# Antibody Fv against the bacterial ribonuclease P protein component

Target, ribonuclease P protein component (bacterial): MGLSPAKERFCFPKRLVIKKSREFNLVFRQGKRFGGCGFSLVFLENGYGFSRIGISVNRRIKGAVRRNRIKRIIRESFRLNRKIYPQCADLVFVVWPDFDLRSPAEITAAVAKINGFDPAEK

Starting design, an antibody Fv (heavy chain, then light chain, each numbered sequentially from its first residue): VH: EVQLVESGGGLVQPGGSLRLSCAASGFTFSDYAMHWVRQAPGKGLEWVASIVVSSSYTYYADSVKGRFTISADTSKNTAYLQMNSLRAEDTAVYYCARSDFLDGSQSMDYWGQGTLVTVSS VL: DIQMTQSPSSLSASVGDRVTITCRASQSIYYWLAWYQQKPGKAPKLLIYSASDLQSGVPSRFSGSRSGTDFTLTISSLQPEDFATYYCQQDFGNTWTFGQGTKVEIK

Predicted complex (target, then binder):
């Protein structure tokens, strides 16, 4: 089934956002962990042909407006710049208290600097 | 009420084998990861092996790779540690523990009482 | 494997003292660090997860902090029941390695 090139053809977003607790937990349990300044990215190949993103904002980051803005700019980065994120994977973006990225562009740049997005790594 | 009960410890000669069991109750077993952590007499904690119950993905400390096998049986809510080619340095109390993955943490929020394994001639 | 180096190996303190225990990771583990308390003859008990988040039921005199790869457990006012050995543990990689422990003795 034309796997490596066909993986690119089968990576269509249908539902971009992970919302259910058990889906988050699966990524956290089995996913590989990577990070940047003030955030971590955990991803798990899903085999579905599209990528999804979930966002976990640490509870010590207070304020509904601030928390929702952080979620919004991360989703916008993912939606507009899918190519720099792992393909065909469920991803959880973990936001830590020292997070200081303020726009989708800053998030895209920070994610693009992450090395080692290699799902074949043991 | 969450419970983890280890069993199967005992005395065994070097080169021998032993299987430990961790019977779980009071939570949805398949939603968790299970761990074995050991503690040699008078020493600190050493992680041994882990299993993600729902997927059967396993992880091992270098000190036990090739000798120990962790497994889980969801029909019995039980994790196992099969220990082969045992050495004197494997002598320890073996704890099982679970991770609930709260906020992405894989910390061990509940531990059993431990079971003693003694490897000696 | 990610190594966790804990210091000091032991300490003595009086009731009411501020106690600080440190743990250093051999590589960046971001915030994926837990602290455990173990009393003699008992299983470990989770105190802190994600470097600084207090487990439910743990007294507020316990706190955790991070500076780079250095992590600190603080007991703000030591109580008699805090006599125990404390362990850090990373949960960043596919391994769950522990520090070697710090024994806290009350004078």
């Amino acid at each position: 089934m034309g796997l490596s090139p066909a993986k690119e053809r089968f990576c269509f977003p249908k539902r971009l956002v992970i919302k259910k607790s058990r889906e988050f937990n699966l990524v956290f349990r089995q996913g590989k962990r990577f990070g940047g300044c003030g955030f971590s990215l955990v991803f798990l190949e899903n085999g579905y042909g599209f990528s999804r993103i979930g966002i976990s904002v640490n509870r010590r980051i207070k304020g509904a407006v601030r928390r929702n803005r952080i979620k919004r700019i991360i989703r916008e980065s993912f939606r507009l710049n899918r190519k720099i994120y792992p393909q065909c994977a469920d991803l959880v973006f973990v936001v830590w208290p020292d997070f200081d990225l303020r726009s989708p562009a800053e998030i895209t740049a920070a994610v693009a600097k992450i090395n080692g997005f290699d799902p074949a790594e043991k | 009420e969450v419970q983890l009960v280890e069993s199967g410890g005992g005395l065994v000669q070097p080169g021998g084998s032993l299987r430990l069991s961790c019977a779980a109750s009071g939570f949805t077993f398949s939603d968790y990861a299970m761990h074995w952590v050991r503690q040699a007499p008078g020493k600190g904690l050493e992680w041994v092996a882990s299993i993600v119950v729902s997927s059967s993905y396993t992880y091992y400390a270098d000190s036990v790779k090739g000798r120990f096998t962790i497994s889980a049986d969801t029909s019995k809510n039980t994790a196992y540690l099969q220990m082969n080619s045992l050495r004197a340095e494997d002598t320890a109390v073996y704890y099982c523990a679970r991770s609930d993955f709260l906020d992405g943490s894989q910390s061990m929020d509940y531990w059993g009482q431990g079971t003693l394994v003694t490897v000696s001639s | 494997d990610i190594q966790m180096t804990q210091s000091p190996s032991s300490l003595s303190a009086s009731v009411g003292d501020r106690v600080t225990i440190t743990c250093r990771a051999s590589q960046s583990i971001y915030y994926w660090l837990a602290w455990y308390q173990q009393k003699p003859g008992k299983a470990p008990k989770l105190l802190i997860y994600s470097a600084s988040d207090l487990q439910s039921g743990v007294p507020s005199r316990f706190s955790g902090s991070r500076s780079g790869t250095d992590f600190t457990l603080t007991i703000s006012s030591l109580q008699p029941e805090d006599f125990a050995t404390y362990y850090c543990q990373q949960d960043f990689g596919n391994t769950w390695t522990f520090g070697q422990g710090t024994k806290v003795e009350i004078k």

Structures and binding outcomes here are computed, not measured: each verdict on a mutation rests on how a structure prediction model rated the interface.

## L:Y30→N

The L:Y30→N mutant is predicted to engage the target more strongly than the parent, which here is the starting design. Position 30 is in CDR-L1. In the parent, L:Y30 lies against target G35 and hydrogen-bonds to its backbone. In the mutant, L:N30 hydrogen-bonds to the backbone of target G36 and to target S40, and also touches target W96. A likely reason is that the small polar amide finds more hydrogen-bonding partners on this stretch than the bulky phenol does. The mutation is kept, and the mutant becomes the parent.

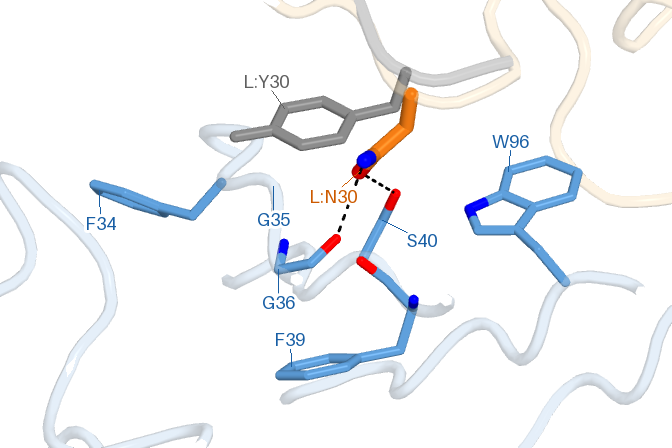
L:Y30→N, with the old side chain in gray, the new one in orange and target residues F34, G35, G36, F39, S40 and W96 in blue. These views use one predicted model apiece and draw its polar contacts as dashes; the discussion ignores those that don't recur across predictions.

## H:D31→W

H:D31→W is likely a severe setback. H:D31, in CDR-H1, makes a hydrogen bond from its own backbone to target R29. The model does not place H:W31 with any confidence, so its contacts can't be read. One plausible factor is charge: the mutation removes an acidic side chain from beside a basic target residue and puts a large, neutral one in its place. The mutation is dropped and the parent stays the same.

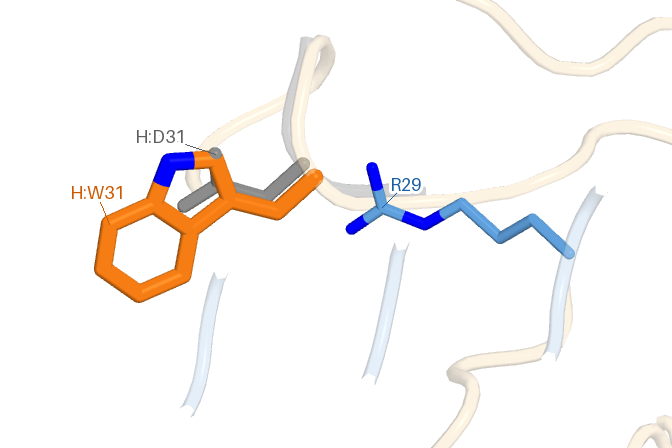
H:D31→W laid onto the parent's pose, with target R29.

## L:Y49→D

One change is made to the parent, L:Y49→D, and the predicted outcome for binding is a steep decline. L:Y49 is a framework residue next to CDR-L2, and its side chain hydrogen-bonds to target R59. An aspartate could in principle pair with that arginine through charge, yet the model gives L:D49 no reliable position. Perhaps the shorter side chain, which also lacks the aromatic ring, can't do the tyrosine's job here. The parent is unchanged.

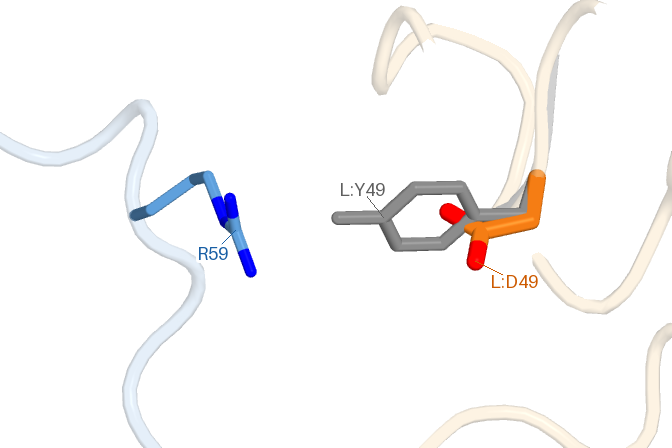
L:Y49→D laid onto the parent's pose, with target R59.

## H:F101→W

With H:F101→W, the mutant is likely a better binder than the parent. Position 101 is in CDR-H3. In the parent, H:F101 sits against target R29. In the mutant, H:W101 sits against target N25 and F28 instead, on the helix that also carries R29. The larger aromatic surface of tryptophan probably suits this helix face, though the contacts show a shift from one set of neighbors to another more than a simple gain. The mutation is carried forward, so the parent now has L:N30 and H:W101.

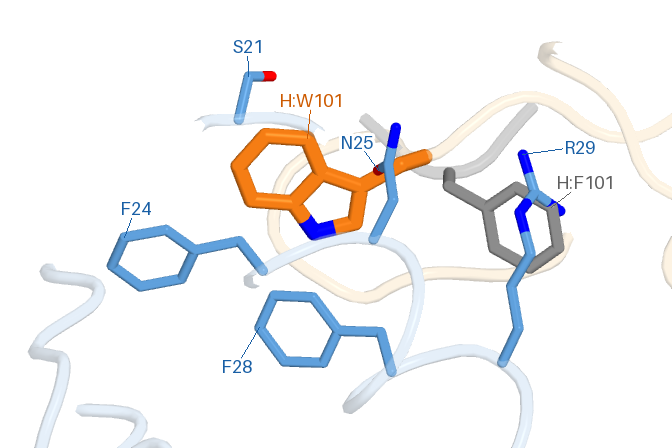
H:F101→W, with target S21, F24, N25, F28 and R29.

## L:W32→Y

Under L:W32→Y, the predicted affinity drops sharply. L:W32, in CDR-L1, is a hub in the parent: it touches target R33, S40, V94 and W96 and hydrogen-bonds to S40. L:Y32 keeps only the contact with W96. L:N30 gains a hydrogen bond to the backbone of target F39, but two heavy-chain contacts disappear: the salt bridge from H:D31 to target R22 and the backbone hydrogen bond from H:G104 to target R33. The smaller ring probably covers too little of this site. The mutation is not kept.

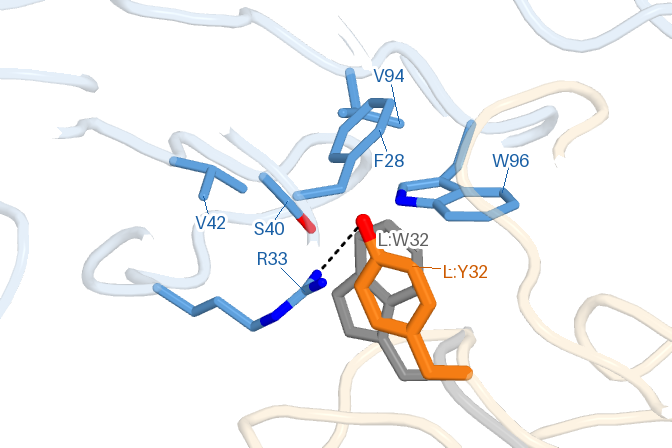
L:W32→Y, with target F28, R33, S40, V42, V94 and W96.

## H:S54→D

H:S54→D is predicted to weaken binding greatly. In the parent, H:S54 in CDR-H2 makes only marginal contact with target R22. H:D54 forms a salt bridge with target R29, and H:Q106 now rests against target R33. Against that, H:D31 loses its salt bridge with target R22, while H:Y59 and the backbone of H:S99 both lose hydrogen bonds to R29. The new charge pair seems to come at the expense of contacts already in place around the same arginines. The parent stays as it was.

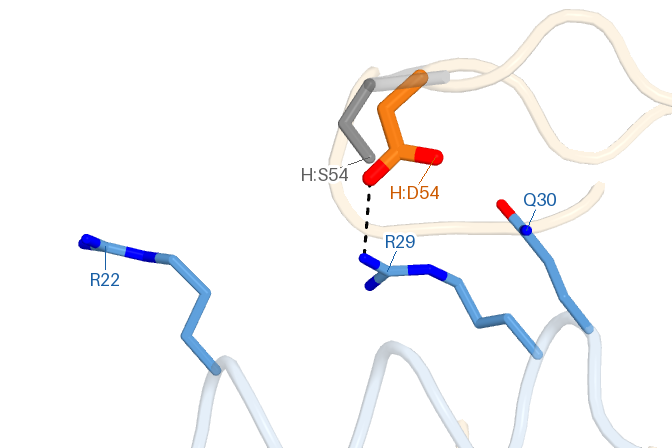
H:S54→D, with target R22, R29 and Q30.

## H:Y57→T

The H:Y57→T mutant is predicted to engage the target far less strongly than the parent does. H:Y57, also in CDR-H2, lies against target Q30. The model has no dependable placement for H:T57. Threonine is much smaller and has no aromatic ring, so the likely loss is the broad surface that covers the glutamine. The mutation is discarded.

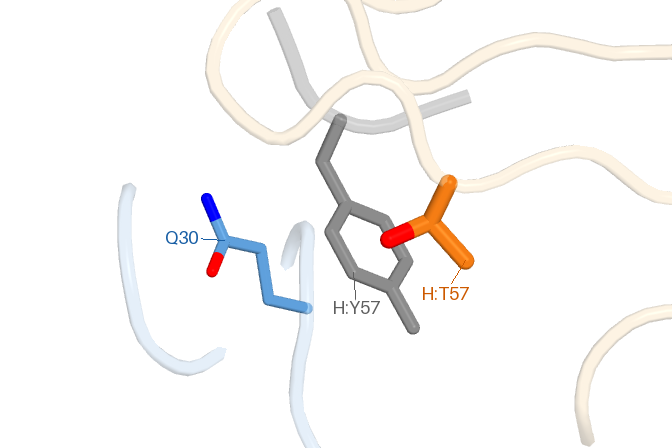
H:Y57→T, with target Q30.

## L:F92→D

L:F92→D is likely a major setback. L:F92, in CDR-L3, sits against target R33. Swapping in an acid opposite an arginine looks reasonable on charge alone, but the model can't settle where L:D92 goes. The inference is that this spot relies on the phenylalanine's bulk and aromatic face, which a short acid can't replace. The parent is retained.

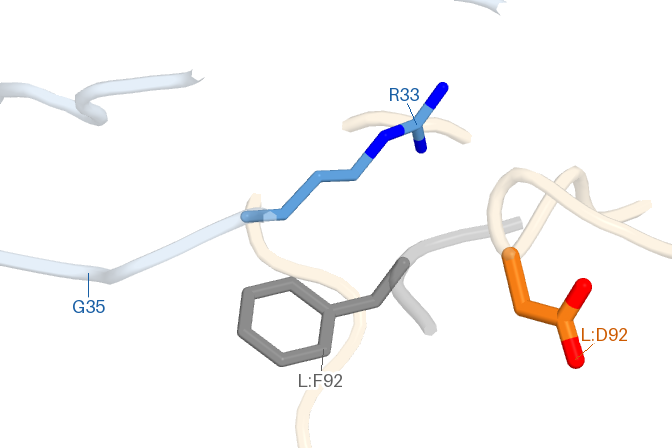
L:F92→D, with target R33 and G35.

## L:S52→D

The parent takes a single change, L:S52→D, and the predicted outcome for binding is a decline, though a less severe one than for L:F92→D. L:S52, in CDR-L2, rests against target R60. L:D52 turns that contact into a salt bridge. The mutant also gains contacts from H:Q106 to target R33 and from L:F92 to target G35, plus a hydrogen bond from the backbone of L:D91 to R33. It loses the hydrogen bonds from L:Y31 to target D98 and from L:D53 to target N58. On paper the gains look at least as good as the losses, so the contacts don't really explain the result. The mutation is not carried forward.

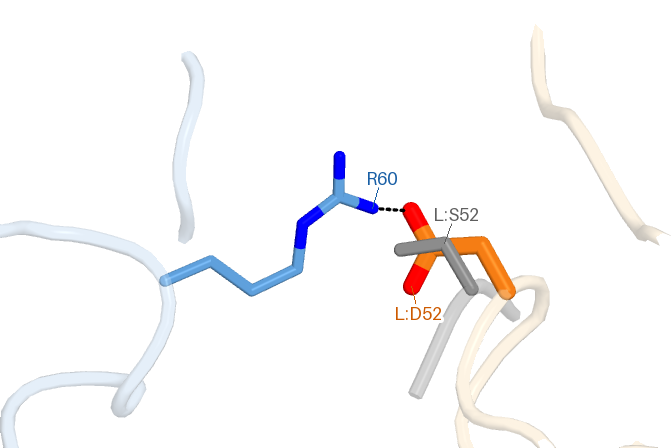
L:S52→D, with target R60.

## L:N30→Y

With L:N30→Y, which restores the starting residue at this position, the mutant is likely a much poorer binder than the parent. L:N30 hydrogen-bonds to the backbone of target G36 and to target S40, and touches target W96. Back as tyrosine, the side chain has no trustworthy position in the model. This agrees with the earlier result in the opposite direction, now with H:W101 present, and again suggests that a small polar side chain fits better than a bulky aromatic one. L:N30 stays.

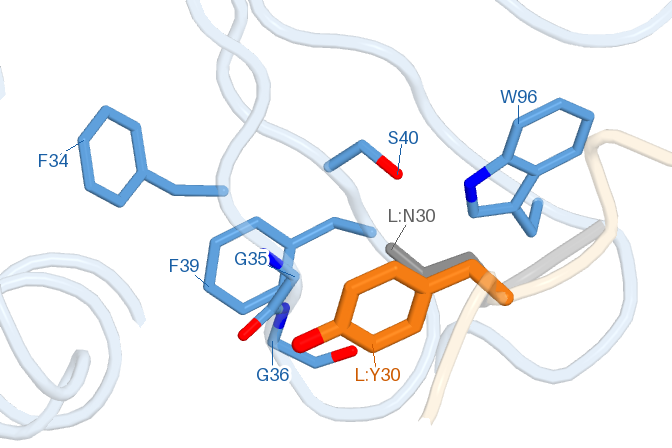
L:N30→Y laid onto the parent's pose, with target F34, G35, G36, F39, S40 and W96.

## L:S52→A

Under L:S52→A, the predicted affinity moves upward. Both the serine and the alanine rest against target R60, and no other contact is seen to change, so the contact picture doesn't account for the gain. What can be said is that the serine's hydroxyl makes no hydrogen bond to the target in this parent, so removing it probably costs little. The mutation is kept, and the parent now has L:N30, H:W101 and L:A52.

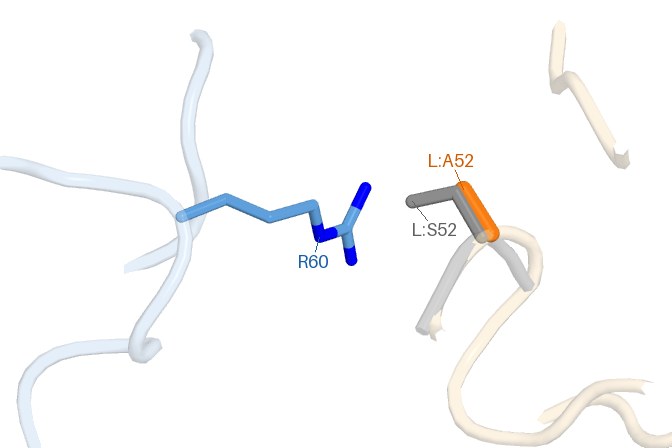
L:S52→A, with target R60.

## L:W32→Y in the L:A52 parent

Repeated in the new parent, L:W32→Y is again predicted to weaken binding greatly. This time L:Y32 holds on to target R33, S40 and W96, but loses the contact with V94 and the hydrogen bond to S40. H:Q106 gains a contact with target R29 and L:N30 a hydrogen bond to the backbone of target F39, while the backbone of H:G104 again loses its hydrogen bond to R33. The modelled contacts differ from the first attempt but the verdict doesn't, which fits the idea that tyrosine is too small here. The parent is unchanged.

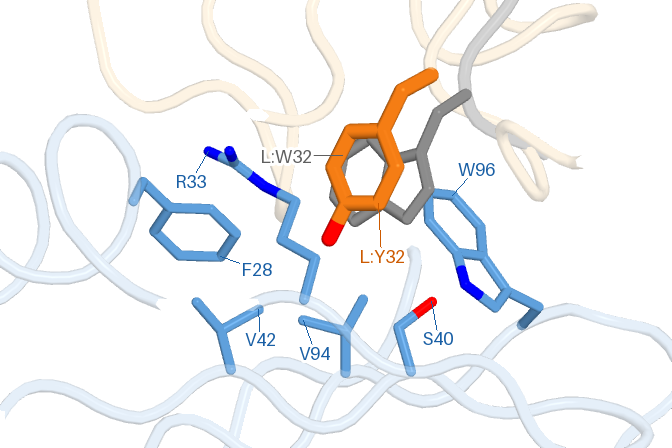
L:W32→Y in the L:A52 parent, with target F28, R33, S40, V42, V94 and W96.

## H:A33→N

The H:A33→N mutant is predicted to engage the target less strongly than the parent. H:A33, in CDR-H1, has only a slight contact with target R29. H:N33 sits firmly against R29 and hydrogen-bonds to its backbone, and H:Q106 gains a hydrogen bond to the backbone of target F28. In exchange, H:Y59 loses its own hydrogen bond to the backbone of R29. The larger polar side chain may simply be taking over a role that H:Y59 already fills. The mutation is dropped.

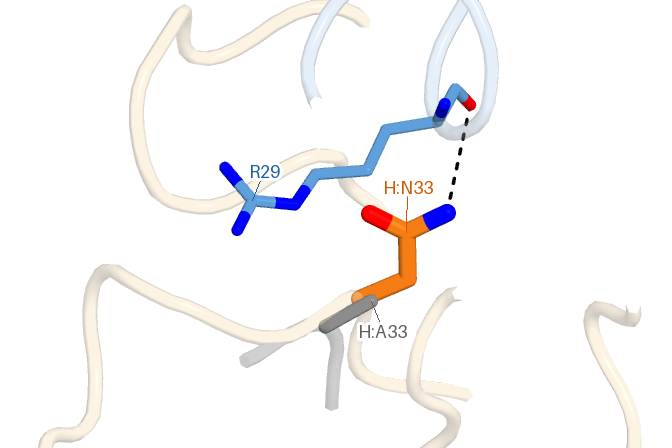
H:A33→N, with target R29.

## L:W32→F

L:W32→F is likely a severe setback. L:F32 still touches target R33, S40 and W96, but not V94, and it can't make the tryptophan's hydrogen bond to S40. L:N94 picks up a hydrogen bond to R33, while the backbone of L:S50 loses one to target R60. Phenylalanine and tyrosine both fail here, with and without a hydroxyl, so the shared shortfall is probably the size of the ring system. L:W32 stays.

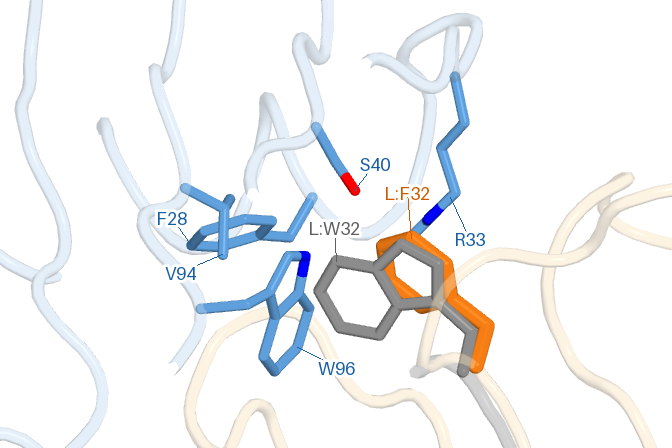
L:W32→F, with target F28, R33, S40, V94 and W96.

## H:V52→T

The next change to the parent is H:V52→T, and the predicted outcome for binding is a steep decline. Both the valine and the threonine, in CDR-H2, rest against target R29. The one recorded difference is elsewhere: H:Y59 loses its hydrogen bond to the backbone of R29. The two side chains are close in size, so the added polarity is the likelier culprit, but the contacts alone hardly explain so large a drop. The parent stays as it is.

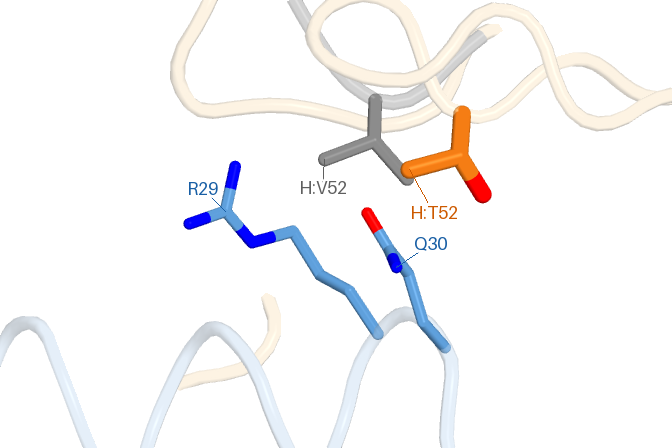
H:V52→T, with target R29 and Q30.

## L:N30→P

With L:N30→P, the mutant is likely a far poorer binder than the parent. L:N30 hydrogen-bonds to the backbone of target G36 and to target S40. L:P30 touches target W96 but makes neither hydrogen bond, as expected for a side chain with no polar group. Nearby, L:W32 loses its contact with S40 and L:S50 its contact with W96. The mutation is not kept.

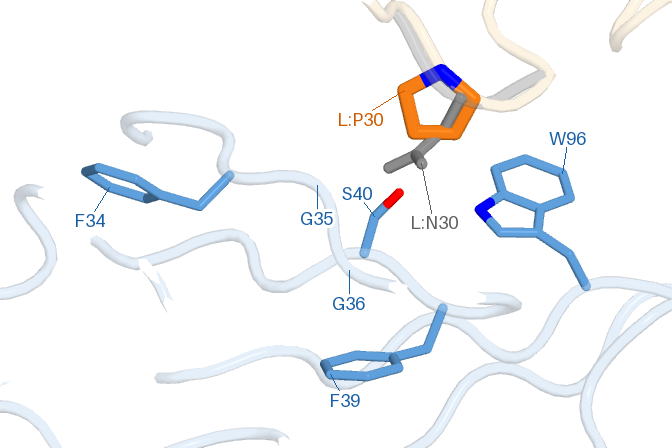
L:N30→P, with target F34, G35, G36, F39, S40 and W96.

## Final design

The last parent is the best design overall. It differs from the starting design by L:Y30→N, H:F101→W and L:S52→A, and is predicted to bind far better, although the model is only moderately confident in the interface.

Final design (heavy chain, then light chain): VH: EVQLVESGGGLVQPGGSLRLSCAASGFTFSDYAMHWVRQAPGKGLEWVASIVVSSSYTYYADSVKGRFTISADTSKNTAYLQMNSLRAEDTAVYYCARSDWLDGSQSMDYWGQGTLVTVSS VL: DIQMTQSPSSLSASVGDRVTITCRASQSINYWLAWYQQKPGKAPKLLIYSAADLQSGVPSRFSGSRSGTDFTLTISSLQPEDFATYYCQQDFGNTWTFGQGTKVEIK

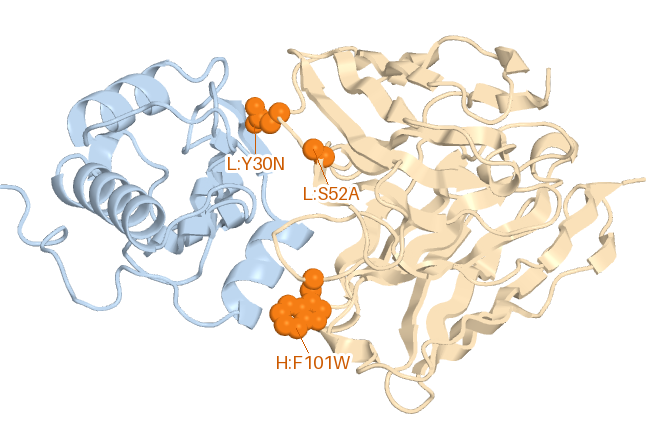
The whole final complex, with the target in pale blue, the binder in pale orange and the side chains changed from the start, L:N30, H:W101 and L:A52, as orange spheres.

## What this target wants from a binder

The site is rich in arginine, and the predictions favor covering it with well-placed aromatic side chains over adding acids. L:W32 is the clearest case: it spans target R33, S40, V94 and W96, and neither tyrosine nor phenylalanine stands in for it. L:F92 against R33, L:Y49 at R59 and H:Y57 against Q30 also look worth keeping aromatic, though each is tested with only one replacement. At H:101, on the helix around N25 and F28, tryptophan is favored over phenylalanine.

Bulk is not welcome everywhere. L:30, facing G36 and S40, favors a small side chain that can hydrogen-bond: asparagine beats both tyrosine and proline. L:52, at R60, favors a small neutral residue, with alanine ahead of serine and serine ahead of aspartate. H:52, at R29, favors valine over threonine, and H:33 favors alanine over asparagine.

The main thing to avoid is adding an acid just because an arginine is near. Aspartate is predicted to hurt at H:54, L:49, L:52 and L:92, even though it forms the intended salt bridge at H:54 and L:52. The charges already in place are another matter. Replacing H:D31 with tryptophan is predicted to be costly, and the final model pairs L:D53 with target R59 and R60, and L:R66 with target D98. Those two light-chain residues are never varied, so keeping them is a sensible default and not a tested lesson.